Designing a minibinder against a LysR-type helix-turn-helix protein

The chemical problem at this site was to cover a mostly greasy, helical surface while accommodating the charged and polar groups around it. The target was an HTH lysR-type domain-containing protein from Pseudomonadota, possibly just one domain of it, and the binder was a 94-residue helical protein.

Target sequence: MRRTFNELYAFTVVARHRSFTSAAAHLGMSQSALSQTVKNLEENLGVRLLTRSTRSVSPTEAGERLLSRLGPQFDEMEDALEALNSDR

Starting design: DEEIKKYFQIFLSFNSFMKLIFKELVRIVKKSKNKKALKEAKAGFKKFRKKYASSYKELKKAKSSSEAKKLVKKYVKEVLEILRELFDKFSKNQ

Structure prediction before any mutation:
Amino acid sequence: MRRTFNELYAFTVVARHRSFTSAAAHLGMSQSALSQTVKNLEENLGVRLLTRSTRSVSPTEAGERLLSRLGPQFDEMEDALEALNSDR
Amino acid sequence: DEEIKKYFQIFLSFNSFMKLIFKELVRIVKKSKNKKALKEAKAGFKKFRKKYASSYKELKKAKSSSEAKKLVKKYVKEVLEILRELFDKFSKNQ
């Protein structure tokens, strides 16, 4: 259920964790697969969402806006979709 | 009756969230000045709104919680497919 919205959700997790390693563990993905997923999102949208250095990962201004608008809603929606997928 | 209301609320919450996603995608690609991606994003948003309208009508007619649950699950799948198709088109337009 956490992966219902693939690329966007992956981005919000990386942005919150500020770490591909920590976010990959949370998502149950390899770090390289997660990095490529976010890169694909950025290419598809034509915008950089994360600034990456050897020391840090952080959202850009565009990334902060997207995280602030979508992040809270992903949390609430995950609970709702979990209820939908129960067999009862 | 109470469970039908539960599934209707999930439907409405999901719709509100997907509307937010589509609006943000349109805004982002508009700022990128990619006219073809903008056309595709607006078309995807239109497909989403049509799906909502037809699914809303069906859900209003549901007589059991089992029927309501099936309709909401179908709607969720169809809308996520619209979003996935939009991302596929974005990558082809690059």

At the start, the binder's first and third helices lay against target residues that included Phe5, Leu45, Leu70, Met77 and Leu84, with Asn44, Arg65 and Arg69 nearby. All structures and outcomes here were computed, and none was measured. Each round edited the current lead, initially the starting design, and was compared with it.

Round 1. Changing isoleucine 28 to methionine gave a predicted loss. In the binder's first helix, Ile28 had touched the target's Leu45, Val47 and Leu66. Methionine kept both leucines but missed Val47, suggesting that its unbranched chain fitted less well. The edit was dropped.

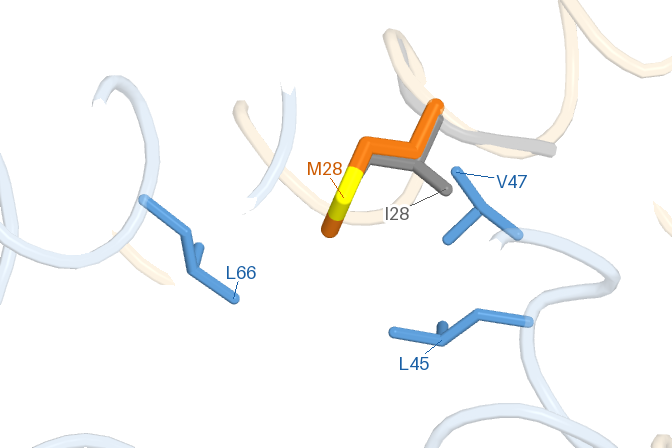
Isoleucine 28 to methionine beside target Leu45, Val47 and Leu66, with the old side chain gray, the new one orange and target residues blue. In every panel, a dashed line is a polar contact in that particular model; the description keeps to bonds found in a majority of the models.

Round 2. Leucine 20 to alanine, isoleucine 28 to alanine and phenylalanine 90 to leucine together ranked far lower. Ala20 only grazed the target's Arg69 and Leu70, Ala28 only grazed Val47, and third-helix Leu90 had little of phenylalanine's contact with Asn44. The binder's Glu24 also lost its salt bridge to target Arg65. Reduced packing was a likely cause, though no single edit could be blamed, and all were discarded.

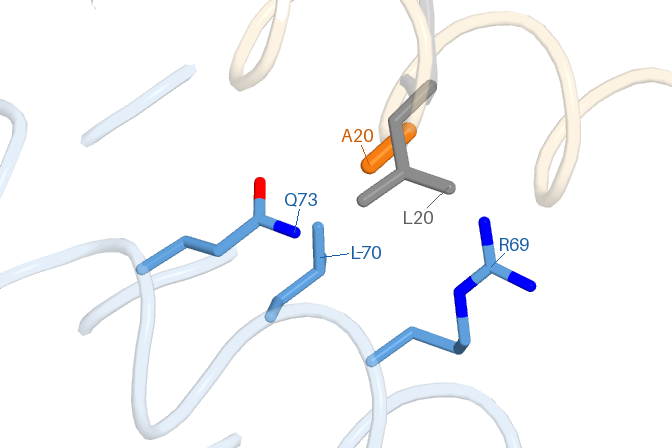
Leucine 20 to alanine, with target Arg69, Leu70 and Gln73.

Round 3. Leucine 25 to phenylalanine was predicted to weaken binding greatly. This first-helix leucine had only brushed the target's Leu45. With phenylalanine, the complex could not be modelled reliably, so a lack of room for the ring was only a guess. Leucine stayed.

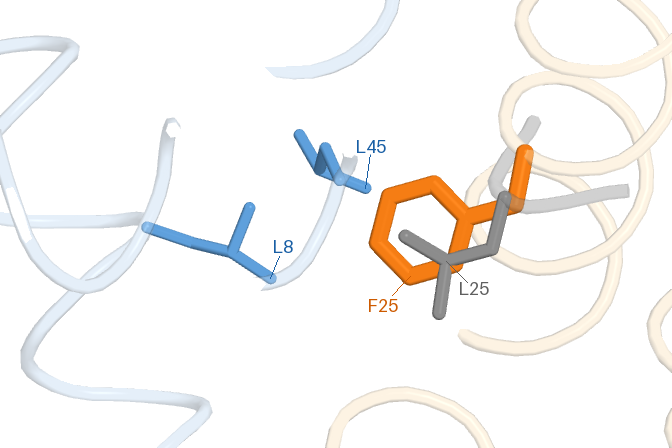
Leucine 25 to phenylalanine, with target Leu8 and Leu45.

Round 4. Phenylalanine 17 to methionine brought a large predicted loss. From the middle of the first helix, the ring had reached the target's Phe5, Leu70, Gln73, Phe74 and Met77. Methionine kept all but Leu70. Being hydrophobic was apparently insufficient without the ring's shape, and the edit was rejected.

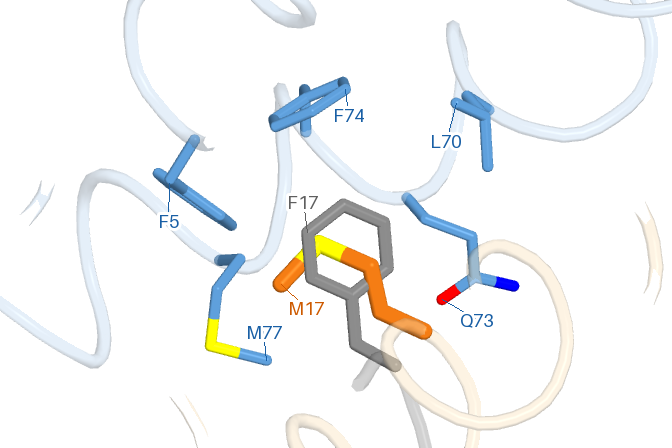
Phenylalanine 17 to methionine among target Phe5, Leu70, Gln73, Phe74 and Met77.

Round 5. With lysine 69 to arginine, the design ranked about the same. The third-helix lysine had rested against the target's Leu84, whereas arginine hydrogen-bonded to that residue's backbone and touched Asp87. These exchanges at the edge of the site seemed to balance, and the current lead stood.

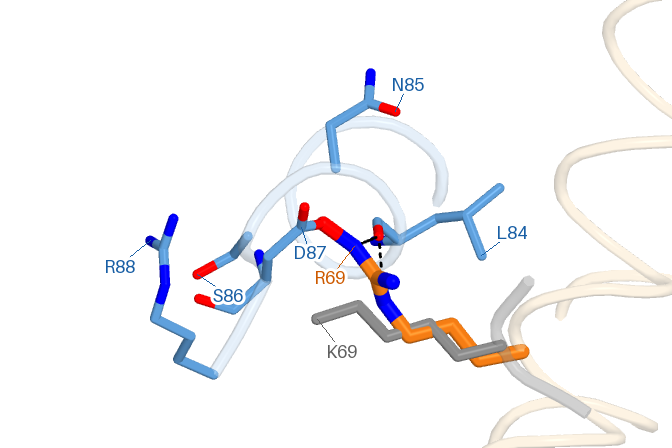
Lysine 69 to arginine near target Leu84, Asn85, Ser86 and Asp87.

Round 6. Phenylalanine 17 to tryptophan ranked far lower. No dependable binding arrangement emerged to compare with phenylalanine's. The larger ring system may have been too bulky for the space between the target's Phe5, Leu70 and Met77, and it was not kept.

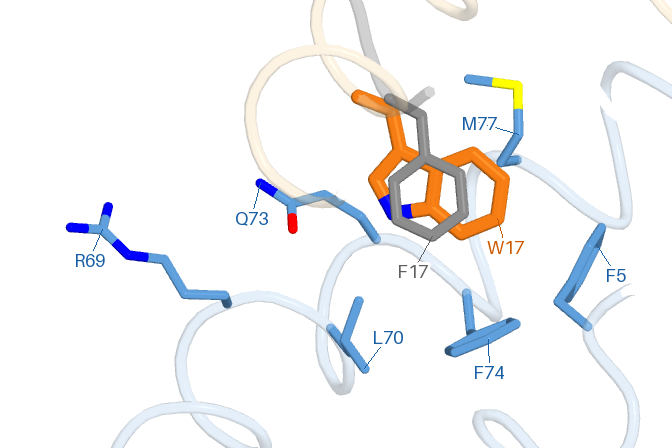
Phenylalanine 17 to tryptophan, with target Phe5, Leu70, Phe74 and Met77.

Round 7. Leucine 20 to phenylalanine produced a large predicted loss. Leucine had lain against the target's Arg69 and Leu70, but the variant's placement was too uncertain to read contacts from. Possibly the space suited a medium-sized aliphatic group better than a rigid ring. Leucine was retained.

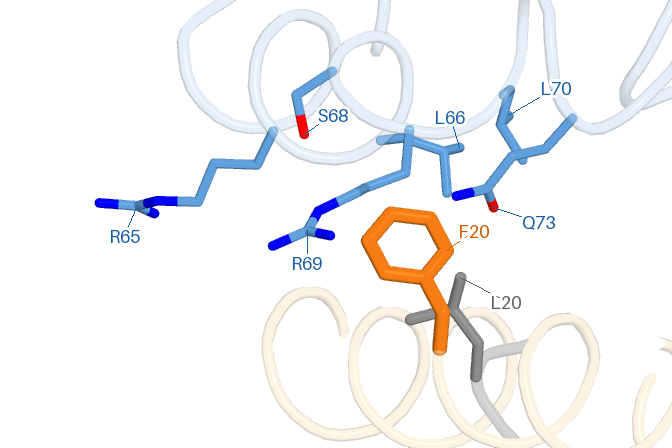
Leucine 20 to phenylalanine near target Leu66, Arg69, Leu70 and Gln73.

Round 8. Valine 29 to alanine was predicted to weaken binding. Valine, in the first helix, had made glancing contact with the target's Leu45, while alanine had no consistent partner. Reaching this part of the target may have mattered, although so small a contact was a thin explanation. The edit was dropped.

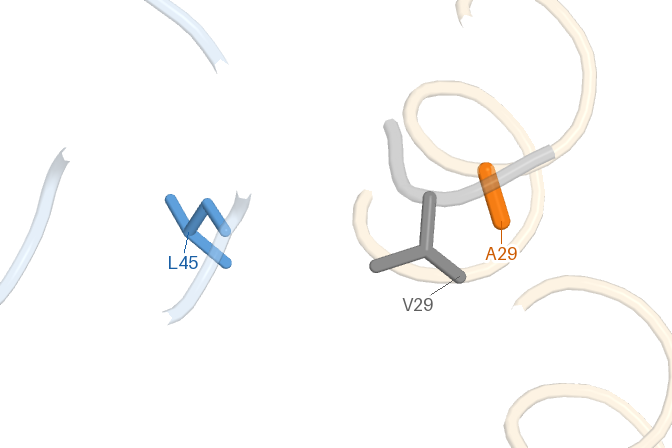
Valine 29 to alanine beside target Leu45.

Round 9. Isoleucine 28 to valine ranked lower. Valine still met the target's Leu45 and Val47 but, being a carbon shorter, no longer reached Leu66. As with methionine, incomplete coverage of this patch may have been the cost in this design. Isoleucine remained.

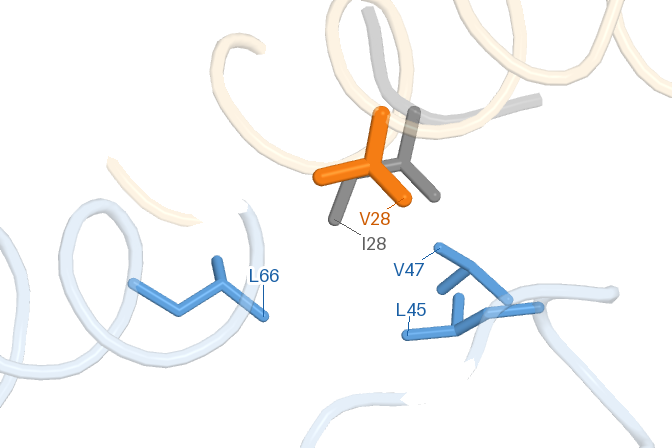
Isoleucine 28 to valine, with target Leu45, Val47 and Leu66.

Round 10. Valine 29 to glutamine gave a predicted gain. Where valine had skimmed the target's Leu45, the longer amide side chain hydrogen-bonded to its backbone. That bond plausibly outweighed contacts lost elsewhere, between binder Ile10 and target Leu84, binder Ile28 and target Leu45, and binder Phe90 and target Asn44. This design became the current lead.

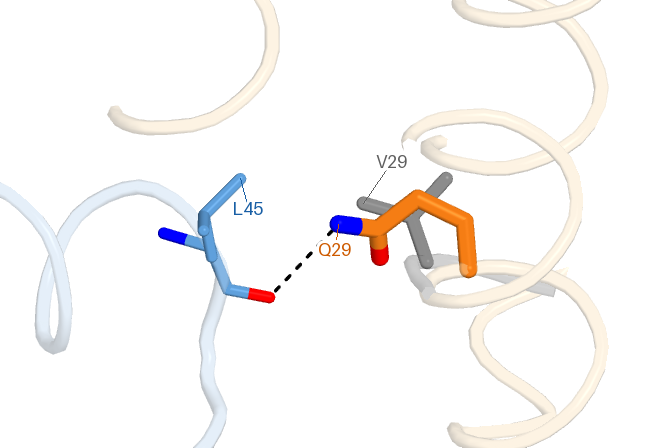
Valine 29 to glutamine beside target Leu45.

Round 11. Phenylalanine 87 to leucine was predicted to weaken binding sharply. The third-helix ring had touched the target's Thr4, Leu41, Asn44 and Leu45, of which leucine kept only Thr4. The binder's Leu20 also came away from target Arg69 and Leu70. Leucine seemed to give up the ring's contacts without supplying a local replacement, and it was discarded.

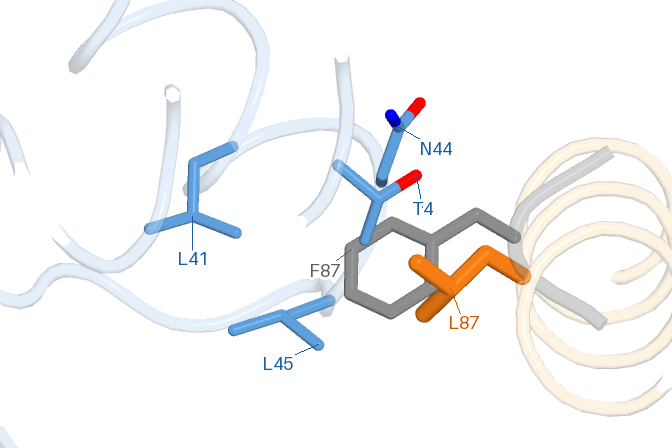
Phenylalanine 87 to leucine, with target Thr4, Leu41, Asn44 and Leu45.

Round 12. Combining glutamate 81 to tyrosine, serine 91 to asparagine and glutamine 94 to tyrosine gave a predicted loss. In the third helix, Tyr81 lost glutamate's contact with target Met1, and Asn91, like serine, hardly met target Asn44. At the binder's tip, Tyr94 traded a hydrogen bond to the Asn44 backbone for packing against target Leu45 and Gly46. The effects could not be separated, and none of the edits was kept.

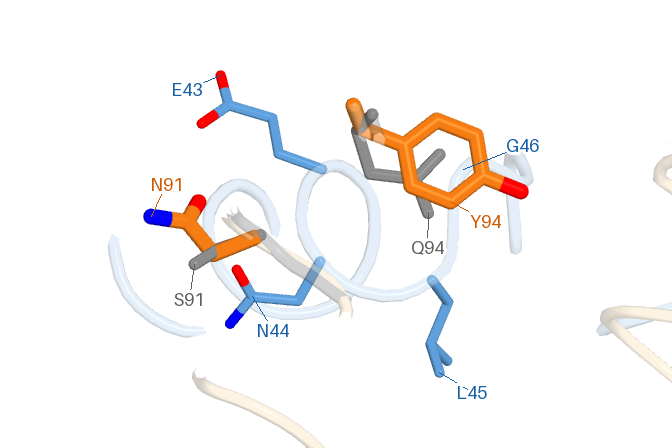
Glutamine 94 to tyrosine and serine 91 to asparagine, with target Glu43, Asn44, Leu45 and Gly46.

Round 13. Phenylalanine 17 to asparagine ranked far lower. The small polar side chain still touched the target's Gln73 and Met77 but lost Phe5, Leu70 and Phe74, and the binder's Leu20 and Ile21 lost hydrophobic contacts too. Together with methionine and tryptophan, this suggested a pocket closely matched to phenylalanine, which stayed.

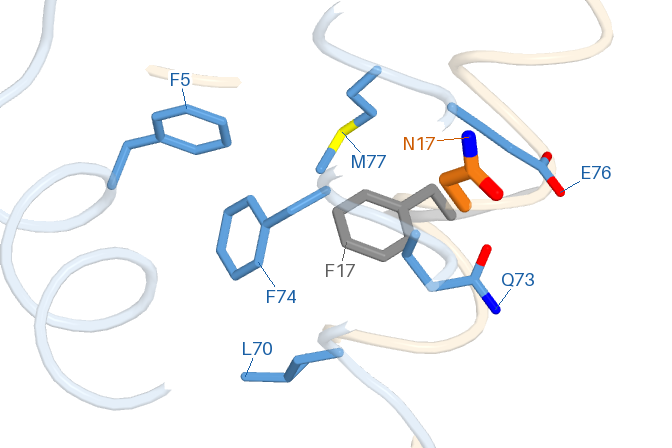
Phenylalanine 17 to asparagine among target Phe5, Leu70, Gln73, Phe74 and Met77.

Round 14. Serine 13 to isoleucine, isoleucine 28 to leucine and arginine 84 to asparagine were jointly predicted to strengthen binding. In the first helix, Ile13 lay against the target's Glu76 and Met77, where serine had scarcely reached Met77. Leu28 gave up contact with target Val47 and only brushed Leu45 and Ala62. In the third helix, Arg84 had been marginal, but Asn84 hydrogen-bonded to the backbones of target Met1 and Thr4 and to the Thr4 side chain. The binder's Asp88 also gained a salt bridge to target Arg3. Added packing and polar pairing could both have helped, but no edit was isolated. All were carried into the current lead.

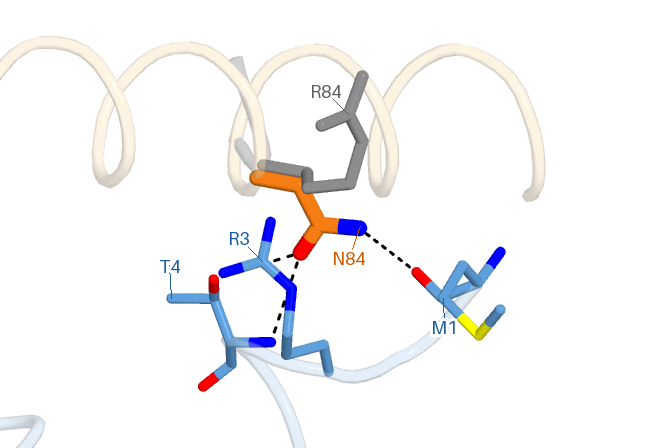
Arginine 84 to asparagine, with target Met1, Arg3 and Thr4.

Round 15. Leucine 83 to histidine led to a predicted loss. The third-helix leucine had contacted the target's Thr4 and Phe5, while histidine held only Thr4, and the neighbouring binder Asn84 lost its bond to the target's Met1 backbone. The polar ring was probably a poorer partner for Phe5, and it was rejected.

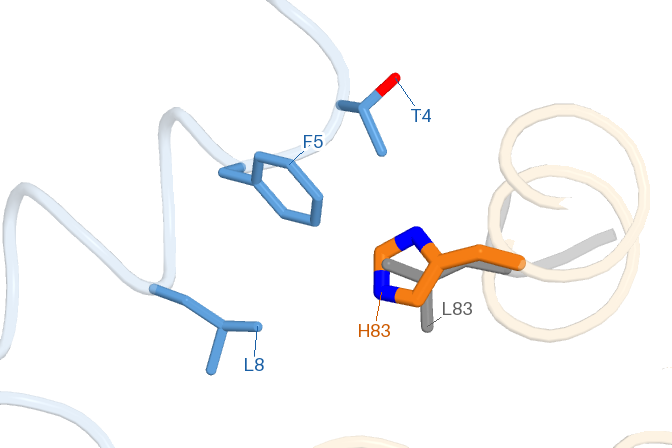
Leucine 83 to histidine near target Thr4, Phe5 and Leu8.

Round 16. Leucine 83 to isoleucine also ranked lower. Despite being equal in size, isoleucine made no lasting contact with the target, and binder Asn84 lost its bond to the target's Thr4 backbone. Both replacements had missed Phe5 and disturbed Asn84, implying that leucine's shape mattered. Leucine was kept.

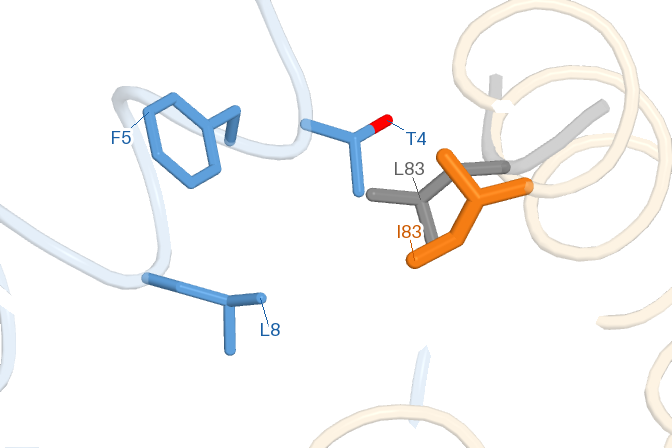
Leucine 83 to isoleucine, with target Thr4, Phe5 and Leu8.

Round 17. Glutamate 3 to aspartate left predicted binding essentially unchanged. Neither side chain, at the start of the first helix, engaged the target consistently, and the charge was conserved. The current lead stood.

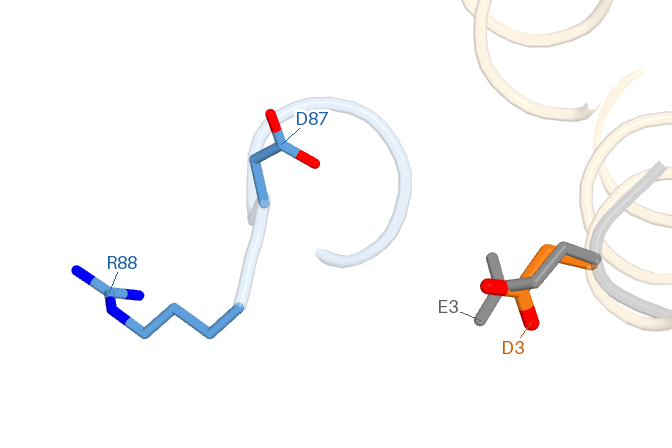
Glutamate 3 to aspartate, with target Asp87 and Arg88.

Round 18. Phenylalanine 87 to serine ranked higher. Serine gave up the target's Leu41 and Leu45 but kept Thr4 and hydrogen-bonded to Asn44, which the binder's Ser91 now also contacted. Leucine had shed the same hydrophobic contacts in an earlier design and fared far worse, so the hydroxyl may have made the difference, although the intervening edits could also have contributed. This became the current lead.

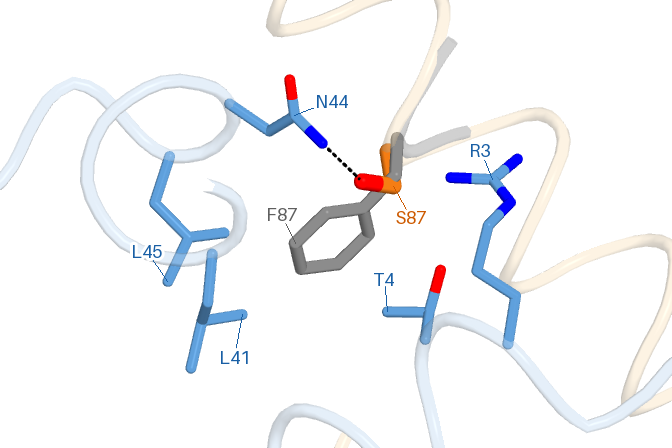
Phenylalanine 87 to serine near target Thr4, Leu41, Asn44 and Leu45.

Round 19. Glutamate 2 to lysine made no appreciable difference to the ranking. This first-helix position had no regular target partner before or after, which probably explained why reversing its charge mattered so little. The edit was not adopted.

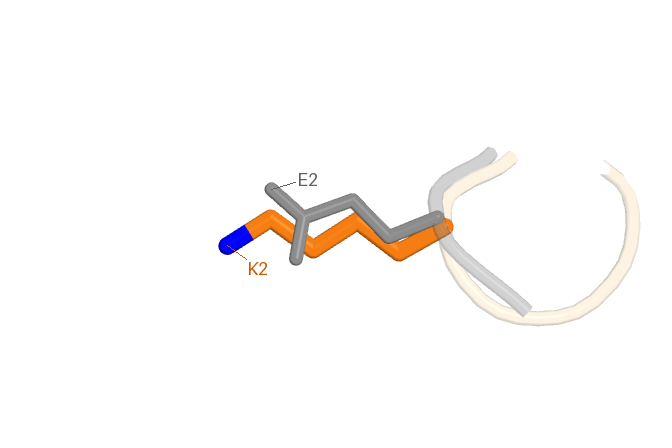
Glutamate 2 to lysine, with no target residue close enough to draw.

The best design came from round 18 and carried Ile13, Leu28, Gln29, Asn84 and Ser87. It ranked far higher than the start, and its interface was predicted with confidence.

Final design: DEEIKKYFQIFLIFNSFMKLIFKELVRLQKKSKNKKALKEAKAGFKKFRKKYASSYKELKKAKSSSEAKKLVKKYVKEVLEILNELSDKFSKNQ

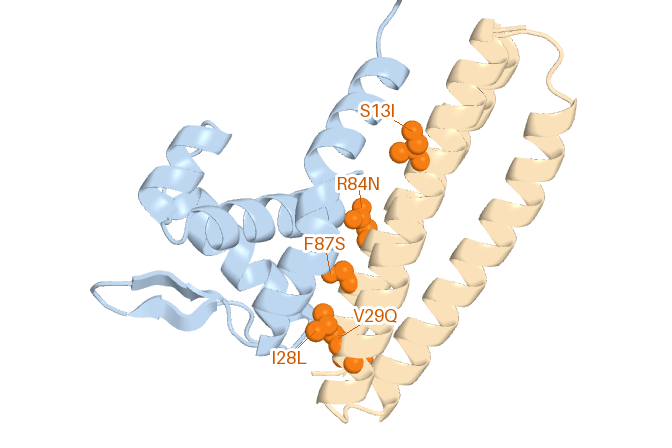
The whole final complex, with the target pale blue, the binder pale orange and side chains that differ from the start as orange spheres.

The predictions favored a closely fitted hydrophobic centre. The binder's position 17 needed phenylalanine against the target's Phe5, Leu70, Phe74 and Met77, with leucine preferred at 20 beside target Arg69 and Leu70, and at 83 beside target Thr4 and Phe5. Binder Phe14, Ile21, Val76 and Leu80 extended this surface, and Glu24 paired with target Arg65 and Arg69, though none of these was varied.

Around that centre, the predictions favored neutral hydrogen-bonding side chains: glutamine at 29 for the target's Leu45 backbone and serine at 87 for its Asn44. Asparagine at 84, facing the target's N-terminus, was supported only as part of a combined edit with isoleucine at 13 and leucine at 28. The predictions argued against larger aromatics at 17, 20 and 25, methionine or asparagine at 17, methionine or valine at 28, alanine at 29, histidine or isoleucine at 83, and leucine at 87. The edits tried at 2, 3 and 69 offered no predicted benefit.